The target is UPF0358 protein LCA_1078 from Latilactobacillus.

Target sequence: MMIKQETIGYMTLKSDAAKIEALLTKQFDALCLSQCPIIEEIIDTQLFGFTKEVDFAKRVRLISDQEGSQLVNELETRINQLYLEIYQTQAQNEVHRN

Starting antibody Fv, with heavy (HC) and light (LC) chains each numbered sequentially: VH: QVQLQQSGPGLVKPSGTLSLTCAVSGASVIGIPSWSWVRQSPGRGLEWIGGIRLGGRTVYSPSLKSRVTMSVDQPKNQFSLHLTSVTAADTAVYYCARSLALKTYWGQGTLVTVSS VL: DIQLTQSPSSLSVSVGDRVTITCRASQAIDDFLAWYQQKPGKAPKLLLYATDSLESGVPSRFSGSGSGTDFTLTISSLQPEDFATYYCQHASSLWFFGGGTKVEIK

Predicted starting complex, target first:
């Protein structure tokens, strides 16, 4: 039996980051890259919202400053990887149409 | 963390082309961050020149659009500014910048002087 | 095109003073407005983004407010390190900067 989770705040924020990634996966699949300004705004607003959630958790001391920075950096990296995978696939399809 | 390293000549002849490069480490230049060039002259303040957006799409300031091009060198992870037909009015400190999550961080700046 | 007009263009103040700087847009804009501090020889440093969101490491004496056409940066009690030039910026597809406000020691 686990004694207790030391950072329920940290694990809750990781779960929220995973939900944001899942949402963006659906948005990237549903929105073709020809709508780049819309996709850009969606990415920026989701990251901004998560950053505000992390800032709240830091201010009420549910997580440390280092934990907060790690959570934001990890989400940015995962979203960047997701976009690059989809971007490369769609770029190859455009080339092969000829 | 993401770092921006600027390079390029600090002196350009009138009617010539100003060329600057920003080398990016810690992030992909074609990834989700937006990349921009901004300049600052003593009497004119900060002026956005243009930028590179998601997928390498370029956007230029309407006032400079006829003289500006920007490009990406993906293997070197760099983006560049080219401004043609320069005059003394183009003398300024030039900054590259990275934007993500509604936040912008700036390079250190490069003074470019347009002079005979 | 959006024009951002900052006022005042300069002000002379003392340590401990409350400082208010305004940024007015030529037409209504969203809340994607940022404030920067710049000291001589340095690149601009982000203070606030999205109107009122404080950047990490920026002291809480800095605050932002506004909507539509009128936005405000406030320094509740000026410190010696706060003497600098301040710029507002609106960023979406295009970027627009205010003309700057120089905060000088009285």
């Amino acid at each position: 039996m686990m004694i207790k989770q030391e950072t329920i705040g940290y694990m809750t924020l990781k779960s929220d980051a995973a939900k944001i990634e899942a949402l963006l996966t659906k948005q990237f699949d549903a929105l073709c890259l020809s709508q780049c300004p819309i996709i850009e705004e969606i990415i920026d607003t989701q990251l901004f919202g998560f950053t505000k959630e992390v800032d709240f958790a830091k201010r009420v001391r549910l997580i440390s400053d280092q934990e907060g920075s790690q959570l934001v950096n990890e989400l940015e990296t995962r979203i960047n990887q997701l976009y690059l995978e989809i971007y490369q696939t769609q770029a190859q399809n455009e080339v092969h149409r000829n | 963390q993401v770092q921006l390293q600027q390079s390029g000549p600090g002196l350009v002849k009138p009617s010539g082309t100003l060329s600057l490069t920003c080398a990016v480490s810690g992030a992909s230049v074609i990834g989700i961050p937006s990349w921009s060039w901004v300049r600052q002259s003593p009497g004119r303040g900060l002026e956005w020149i243009g930028g590179i957006r998601l997928g390498g799409r370029t956007v230029y300031s309407p006032s400079l659009k006829s003289r500006v091009t920007m490009s990406v060198d993906q293997p070197k992870n760099q983006f560049s500014l080219h401004l043609t037909s320069v005059t003394a009015a183009d003398t300024a400190v030039y900054y590259c910048a990275r934007s993500l999550a509604l936040k912008t961080y700036w390079g250190q700046g490069t003074l470019v002087t347009v002079s005979s | 095109d959006i024009q951002l007009t900052q006022s005042p263009s300069s002000l002379s103040v003392s340590v401990g003073d409350r400082v208010t700087i305004t940024c007015r847009a030529s037409q209504a804009i969203d809340d994607f407005l940022a404030w920067y501090q710049q000291k001589p020889g340095k690149a601009p440093k982000l203070l606030l983004y999205a109107t009122d969101s404080l950047e990490s490491g920026v002291p809480s004496r800095f605050s932002g407010s506004g909507s539509g056409t009128d936005f405000t940066l406030t320094i509740s009690s000026l410190q010696p390190e706060d003497f600098a030039t301040y710029y507002c910026q609106h960023a979406s597809s295009l970027w627009f900067f205010g003309g700057g406000t120089k905060v000088e020691i009285k």

All structures and binding outcomes here are computed predictions, and none comes from an experiment.

## Trial 1

HC Leu102, in CDR-H3, rests against target Phe48. True or false: HC p.Leu102Pro would cost the binder some of its binding?

True, much of the predicted binding is lost, and no reliable pose emerges. Proline probably removes useful hydrophobic contact and may also distort the loop.

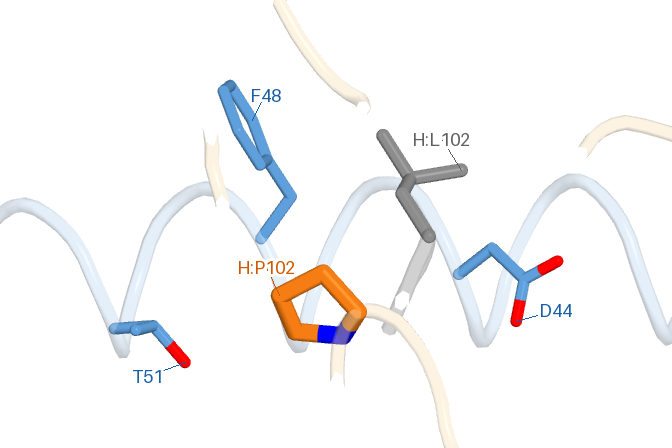
HC p.Leu102Pro, with the old side chain in gray, the new one in orange, and target Asp44, Phe48 and Thr51 in blue. In every panel, a dashed line is a polar contact in that particular model; the description keeps to bonds found in a majority of the models.

## Trial 2

HC Arg98, in CDR-H3, just brushes target Glu76. Would HC p.Arg98Phe strengthen how the binder grips the target?

No, it greatly weakens the modelled grip, leaving the binder's placement uncertain. Arginine may offer a charge attraction to the glutamate that a neutral ring cannot.

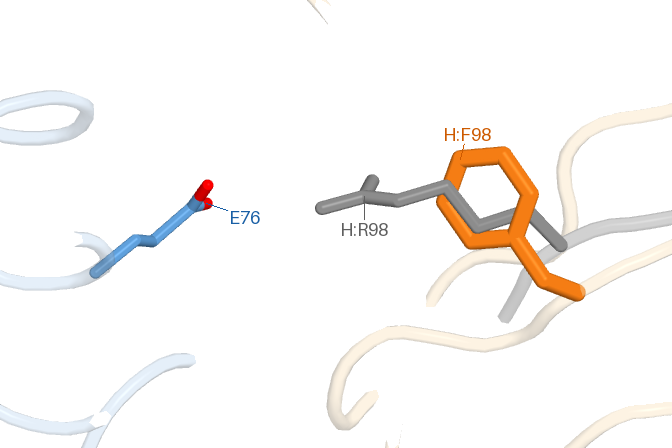
HC p.Arg98Phe near target Glu76, with the variant overlaid on the earlier pose.

## Trial 3

LC Tyr49, a framework residue, lies against target Phe48. So if I introduce LC p.Tyr49Asn, does binding go down?

No, predicted binding holds steady, and the working design is unchanged. Asparagine only grazes target Phe48, LC Asp30 comes near the like-charged target Glu41, and HC Leu54 loses target Ile39. The tyrosine ring appears dispensable here.

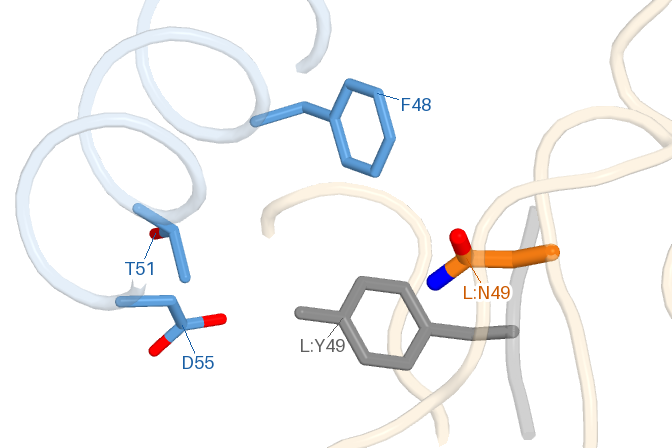
LC p.Tyr49Asn with target Phe48, Thr51 and Asp55.

## Trial 4

True or false: HC p.Arg98Ala, which trims the CDR-H3 arginine lightly touching target Glu76, would cost binding?

True, computed binding falls steeply, with no dependable pose. Since both a large and a small neutral replacement fare badly, arginine's charge or its support of the loop probably matters more than its slight contact suggests.

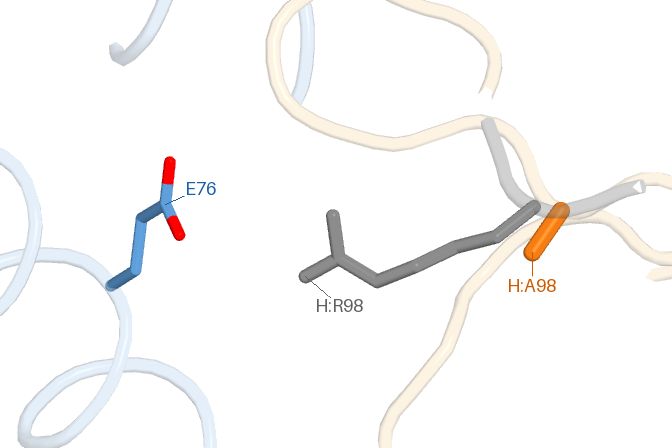
HC p.Arg98Ala near target Glu76, with the variant overlaid on the earlier pose.

## Trial 5

Would HC p.Leu102Thr, replacing the CDR-H3 leucine that sits against target Phe48, tighten the grip?

No, the predicted grip weakens. Threonine only skims target Asp44 and Phe48. LC Phe32 takes up contact with that phenylalanine as LC Tyr49 moves to target Thr51. HC Ile32 trades target Tyr83 for Glu76, and HC Leu54 loses target Ile39. The shorter, more polar side chain probably covers the aromatic ring less well.

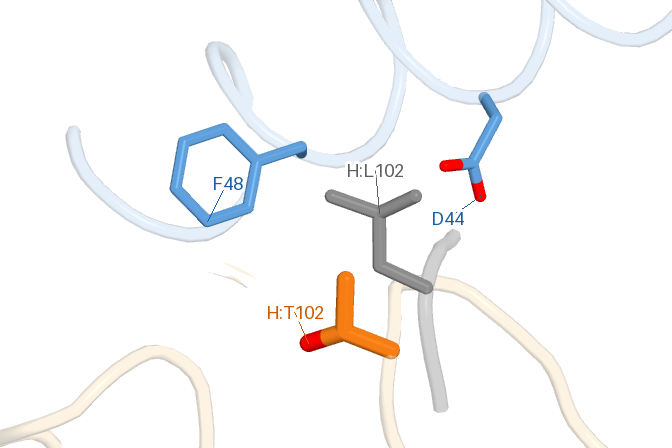
HC p.Leu102Thr with target Asp44 and Phe48.

## Trial 6

HC Gly31, in CDR-H1, makes glancing contact with target Asn80 and Leu84. If I introduce HC p.Gly31Arg, does binding go down?

Yes, it is predicted to drop sharply, and the complex has no trustworthy arrangement. There may be too little room for arginine beside this target helix, or the loop may need glycine's flexibility.

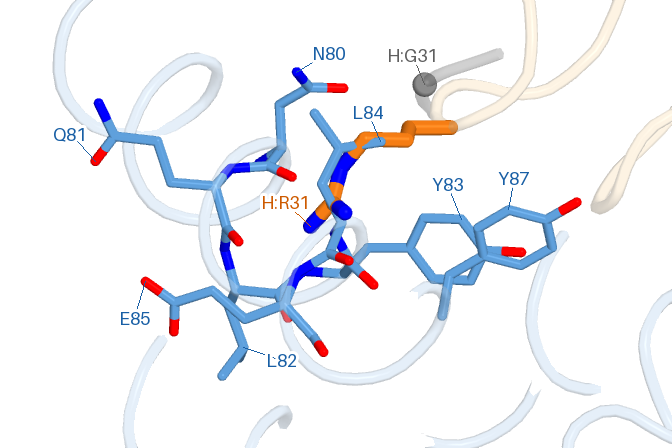
HC p.Gly31Arg, overlaid on the earlier pose, beside target residues including Asn80, Tyr83, Leu84 and Tyr87.

## Trial 7

HC Lys103, in CDR-H3, only just reaches target Thr51. True or false: HC p.Lys103Gln would sacrifice some binding?

True, modelled binding declines, and the pose is uncertain. That faint contact does not explain the loss, though a positive charge may help near the target's acidic residues.

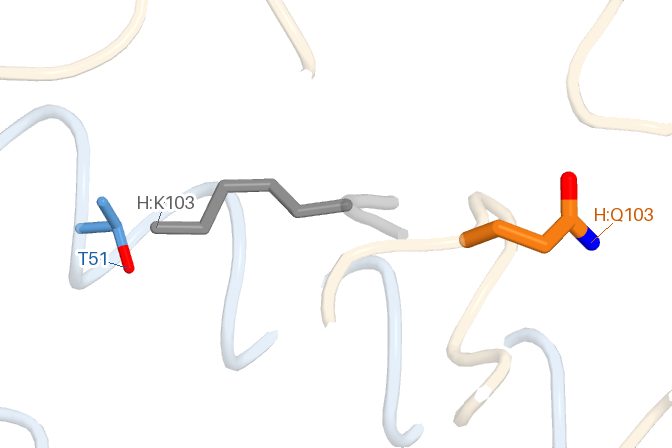
HC p.Lys103Gln near target Thr51, with the variant overlaid on the earlier pose.

## Trial 8

HC Gly55 in CDR-H2 makes a backbone hydrogen bond to target Tyr83. LC Phe32 in CDR-L1 brushes target Glu41 and Thr45, and framework LC Tyr49 leans on target Phe48. Would HC p.Gly55Arg + LC p.Phe32Val + LC p.Tyr49Ser strengthen the grip?

No, the expected grip is far weaker, with no reliable pose. Crowding at the former glycine and the loss of two aromatic rings are both plausible causes, but no mutation can be singled out.

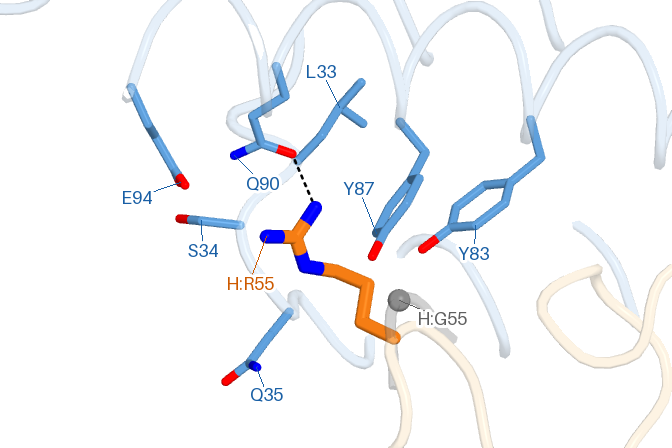
HC p.Gly55Arg among target residues including Gln35, Tyr83 and Tyr87.

## Trial 9

HC Arg53, in CDR-H2, lightly contacts target Glu40. So if I introduce HC p.Arg53Asp, does binding fall?

Yes, computed binding falls a long way, and the binder cannot be placed with confidence. Reversing the charge probably turns attraction to the glutamate into repulsion.

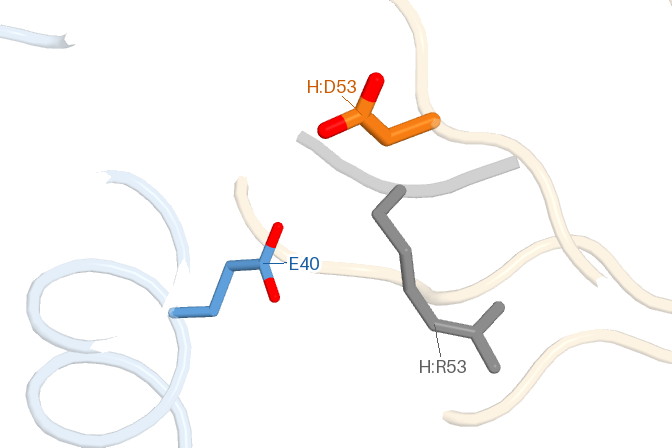
HC p.Arg53Asp near target Glu40, with the variant overlaid on the earlier pose.

## Trial 10

True or false: HC p.Arg53Ile, a neutral replacement for the same CDR-H2 arginine grazing target Glu40, would cost binding?

True, the predicted loss is large, again without a dependable pose. Repulsion alone therefore cannot explain both results at this position. Arginine itself seems to contribute, through charge or by shaping the loop.

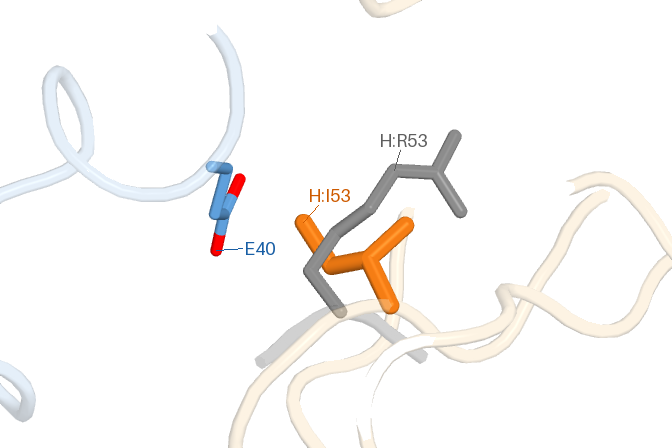
HC p.Arg53Ile beside target Glu40.

## Trial 11

LC Phe32, in CDR-L1, skims target Glu41 and Thr45. Would LC p.Phe32Asp improve the binder's hold?

No, modelled binding stays roughly where it was, and the mutation is not kept. Aspartate makes no lasting target contact, and the ring it replaces apparently adds little in this pose.

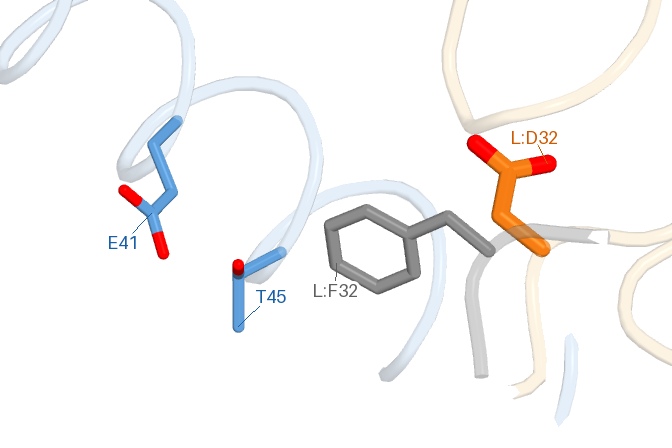
LC p.Phe32Asp with target Glu41 and Thr45.

## Trial 12

HC Ala101, in CDR-H3, sits against target Leu47 and makes a backbone hydrogen bond to target Asp44. If I introduce HC p.Ala101Lys, does binding go down?

No, predicted binding goes up, and this becomes the working design. Lysine lies against target Asp44, where its length and positive charge probably suit the acidic surface, although no salt bridge is seen. LC Asp31 gains contact with target Phe48, and LC Phe32 with target Asp44 and Phe48. Meanwhile, LC Tyr49 leaves target Phe48 and HC Leu54 leaves target Ile39. Some of the benefit may come from this rearrangement.

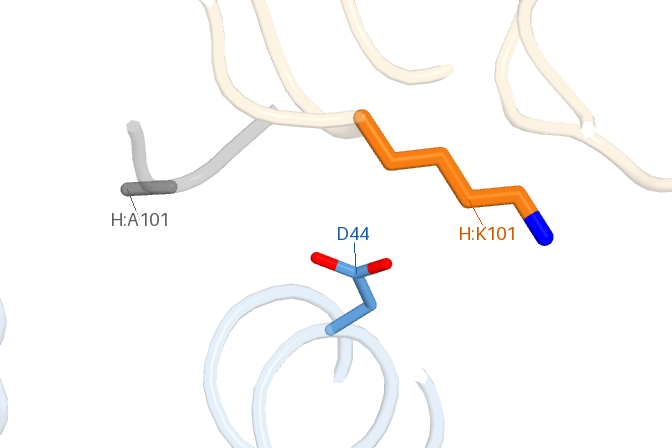
HC p.Ala101Lys beside target Asp44, with the old binder overlaid on the new pose.

## Trial 13

With HC Lys101 in place, its CDR-H3 neighbor Leu102 still meets target Phe48. True or false: HC p.Leu102His would cost binding?

True, computed binding is much weaker, and the pose shifts. Histidine still contacts target Phe48, as LC Tyr49 now does again, but LC Asp31 loses it. HC Gly55 gives up its hydrogen bond to target Tyr83, and HC Arg57 leaves target Pro37. The polar ring may fit only by displacing the binder at the expense of distant contacts.

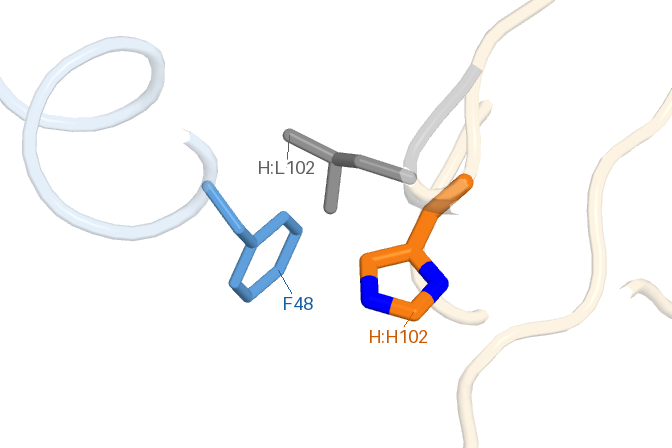
HC p.Leu102His beside target Phe48, with the old binder overlaid on the new pose.

## Trial 14

HC Leu102 rests on target Phe48 and framework LC Tyr49 on target Thr51, while LC Thr51 in CDR-L2 has no stable target contact. Would HC p.Leu102His + LC p.Tyr49Leu + LC p.Thr51Ile strengthen the grip?

No, the predicted grip weakens greatly, and no convincing pose emerges. Histidine alone causes a large loss, so it could account for this one. The LC mutations do not rescue it.

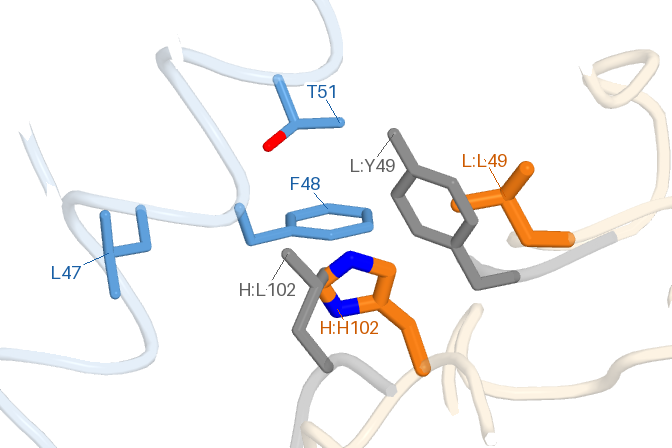
HC p.Leu102His + LC p.Tyr49Leu with target Leu47, Phe48 and Thr51.

## Trial 15

In CDR-H1, HC Ile30 lies against target Leu84, and HC Pro33 brushes target Glu76 and Asn80. HC Thr104 in CDR-H3 has no persistent target contact. So if I introduce HC p.Ile30Val + HC p.Pro33Asp + HC p.Thr104Ser, does binding go down?

No, modelled binding rises, and all three join the working design. Valine only grazes target Leu84, and neither aspartate nor serine steadily touches the target. HC Leu54 regains target Ile39, while HC Arg53 loses close contact with target Glu40 and HC Arg98 loses a salt bridge to target Glu76. These contacts do not readily explain the gain. Altered loop shape might, but no single mutation can take the credit.

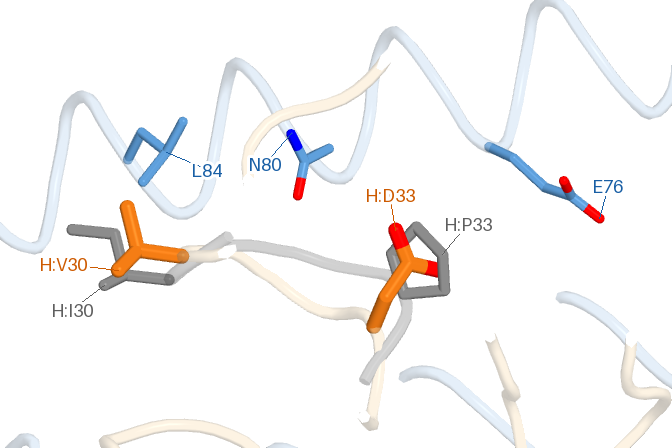
HC p.Ile30Val + HC p.Pro33Asp with target Glu76, Asn80 and Leu84.

## Trial 16

In CDR-H2, HC Arg53 skims target Glu40, while HC Arg57 forms a salt bridge with it and rests on target Pro37. HC Lys101 in CDR-H3 meets target Asp44. True or false: HC p.Arg53Gly + HC p.Arg57Lys + HC p.Lys101Ser would cost binding?

True, expected binding drops steeply, leaving no reliable pose. Removing two positive charges that face acidic residues is a likely cause, though the mutations' separate effects are unknown.

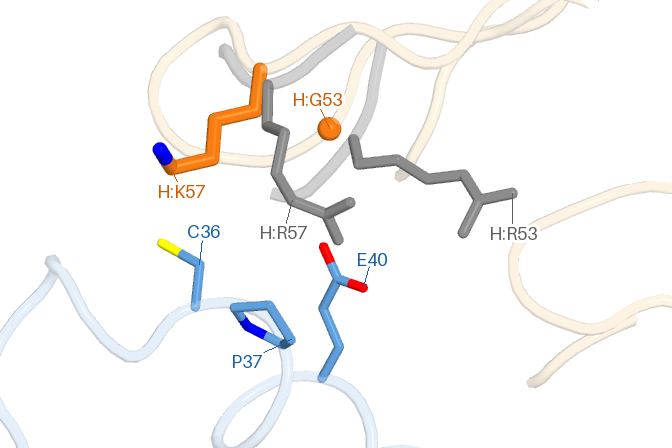
HC p.Arg53Gly + HC p.Arg57Lys, overlaid on the earlier pose, with target Cys36, Pro37 and Glu40.

## Trial 17

LC Ala50, in CDR-L2, contacts target Phe48 and makes a backbone hydrogen bond to target Lys52. Would LC p.Ala50Asp strengthen the grip?

No, predicted binding stays about level, and the working design is unchanged. Aspartate preserves both contacts. HC Lys101 gains a salt bridge to target Asp44 and HC Leu100 meets target Leu47 and Glu76, but HC Leu102 loses target Leu47 and Phe48. The gains and losses may cancel.

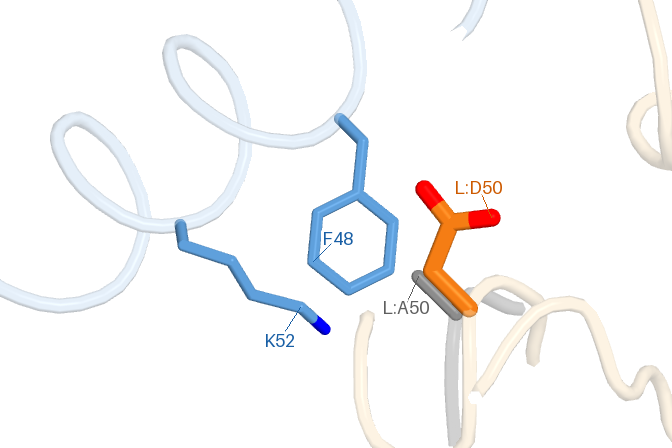
LC p.Ala50Asp with target Phe48 and Lys52.

## What the predictions favor

The best design comes from trial 15 and carries HC p.Ile30Val + HC p.Pro33Asp + HC p.Ala101Lys + HC p.Thr104Ser. It is predicted to bind far better than the starting Fv, with a confidently modelled interface.

Final sequence: VH: QVQLQQSGPGLVKPSGTLSLTCAVSGASVVGIDSWSWVRQSPGRGLEWIGGIRLGGRTVYSPSLKSRVTMSVDQPKNQFSLHLTSVTAADTAVYYCARSLKLKSYWGQGTLVTVSS VL: DIQLTQSPSSLSVSVGDRVTITCRASQAIDDFLAWYQQKPGKAPKLLLYATDSLESGVPSRFSGSGSGTDFTLTISSLQPEDFATYYCQHASSLWFFGGGTKVEIK

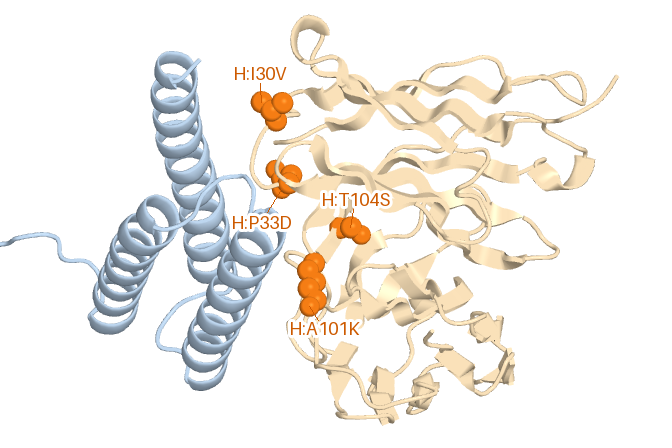
The whole final complex, with the target in pale blue, the binder in pale orange, and side chains that differ from the start as orange spheres.

The predictions favor aliphatic side chains against the target's helices. HC Ile32 covers target Ile43, Ile79, Asn80 and Tyr83, and HC Leu54 meets target Cys36, Ile39, Glu40 and Tyr83. Each adds a backbone hydrogen bond, though neither is tested by mutation. HC Leu102 covers target Leu47 and Phe48, and outperforms proline, threonine and histidine.

They also favor positive HC side chains facing the target's acids: Arg53 and Arg57 at target Glu40, Lys101 at target Asp44, and Arg98 and Lys103 near target Glu76. Of these, HC Arg57 and Lys103 form salt bridges in the final model.

LC Asp31, Phe32 and Ala50 surround target Phe48, while LC Asp52 and Ser53 offer polar partners to target Lys52. The LC appears more tolerant, since single mutations at positions 32, 49 and 50 change predicted binding little in the designs where they are tried.

The predictions argue against bulk at HC Gly31, proline or polar replacements for HC Leu102, and removing the charge of HC Arg53, Arg98 or Lys103, even where their contact with the target looks slight.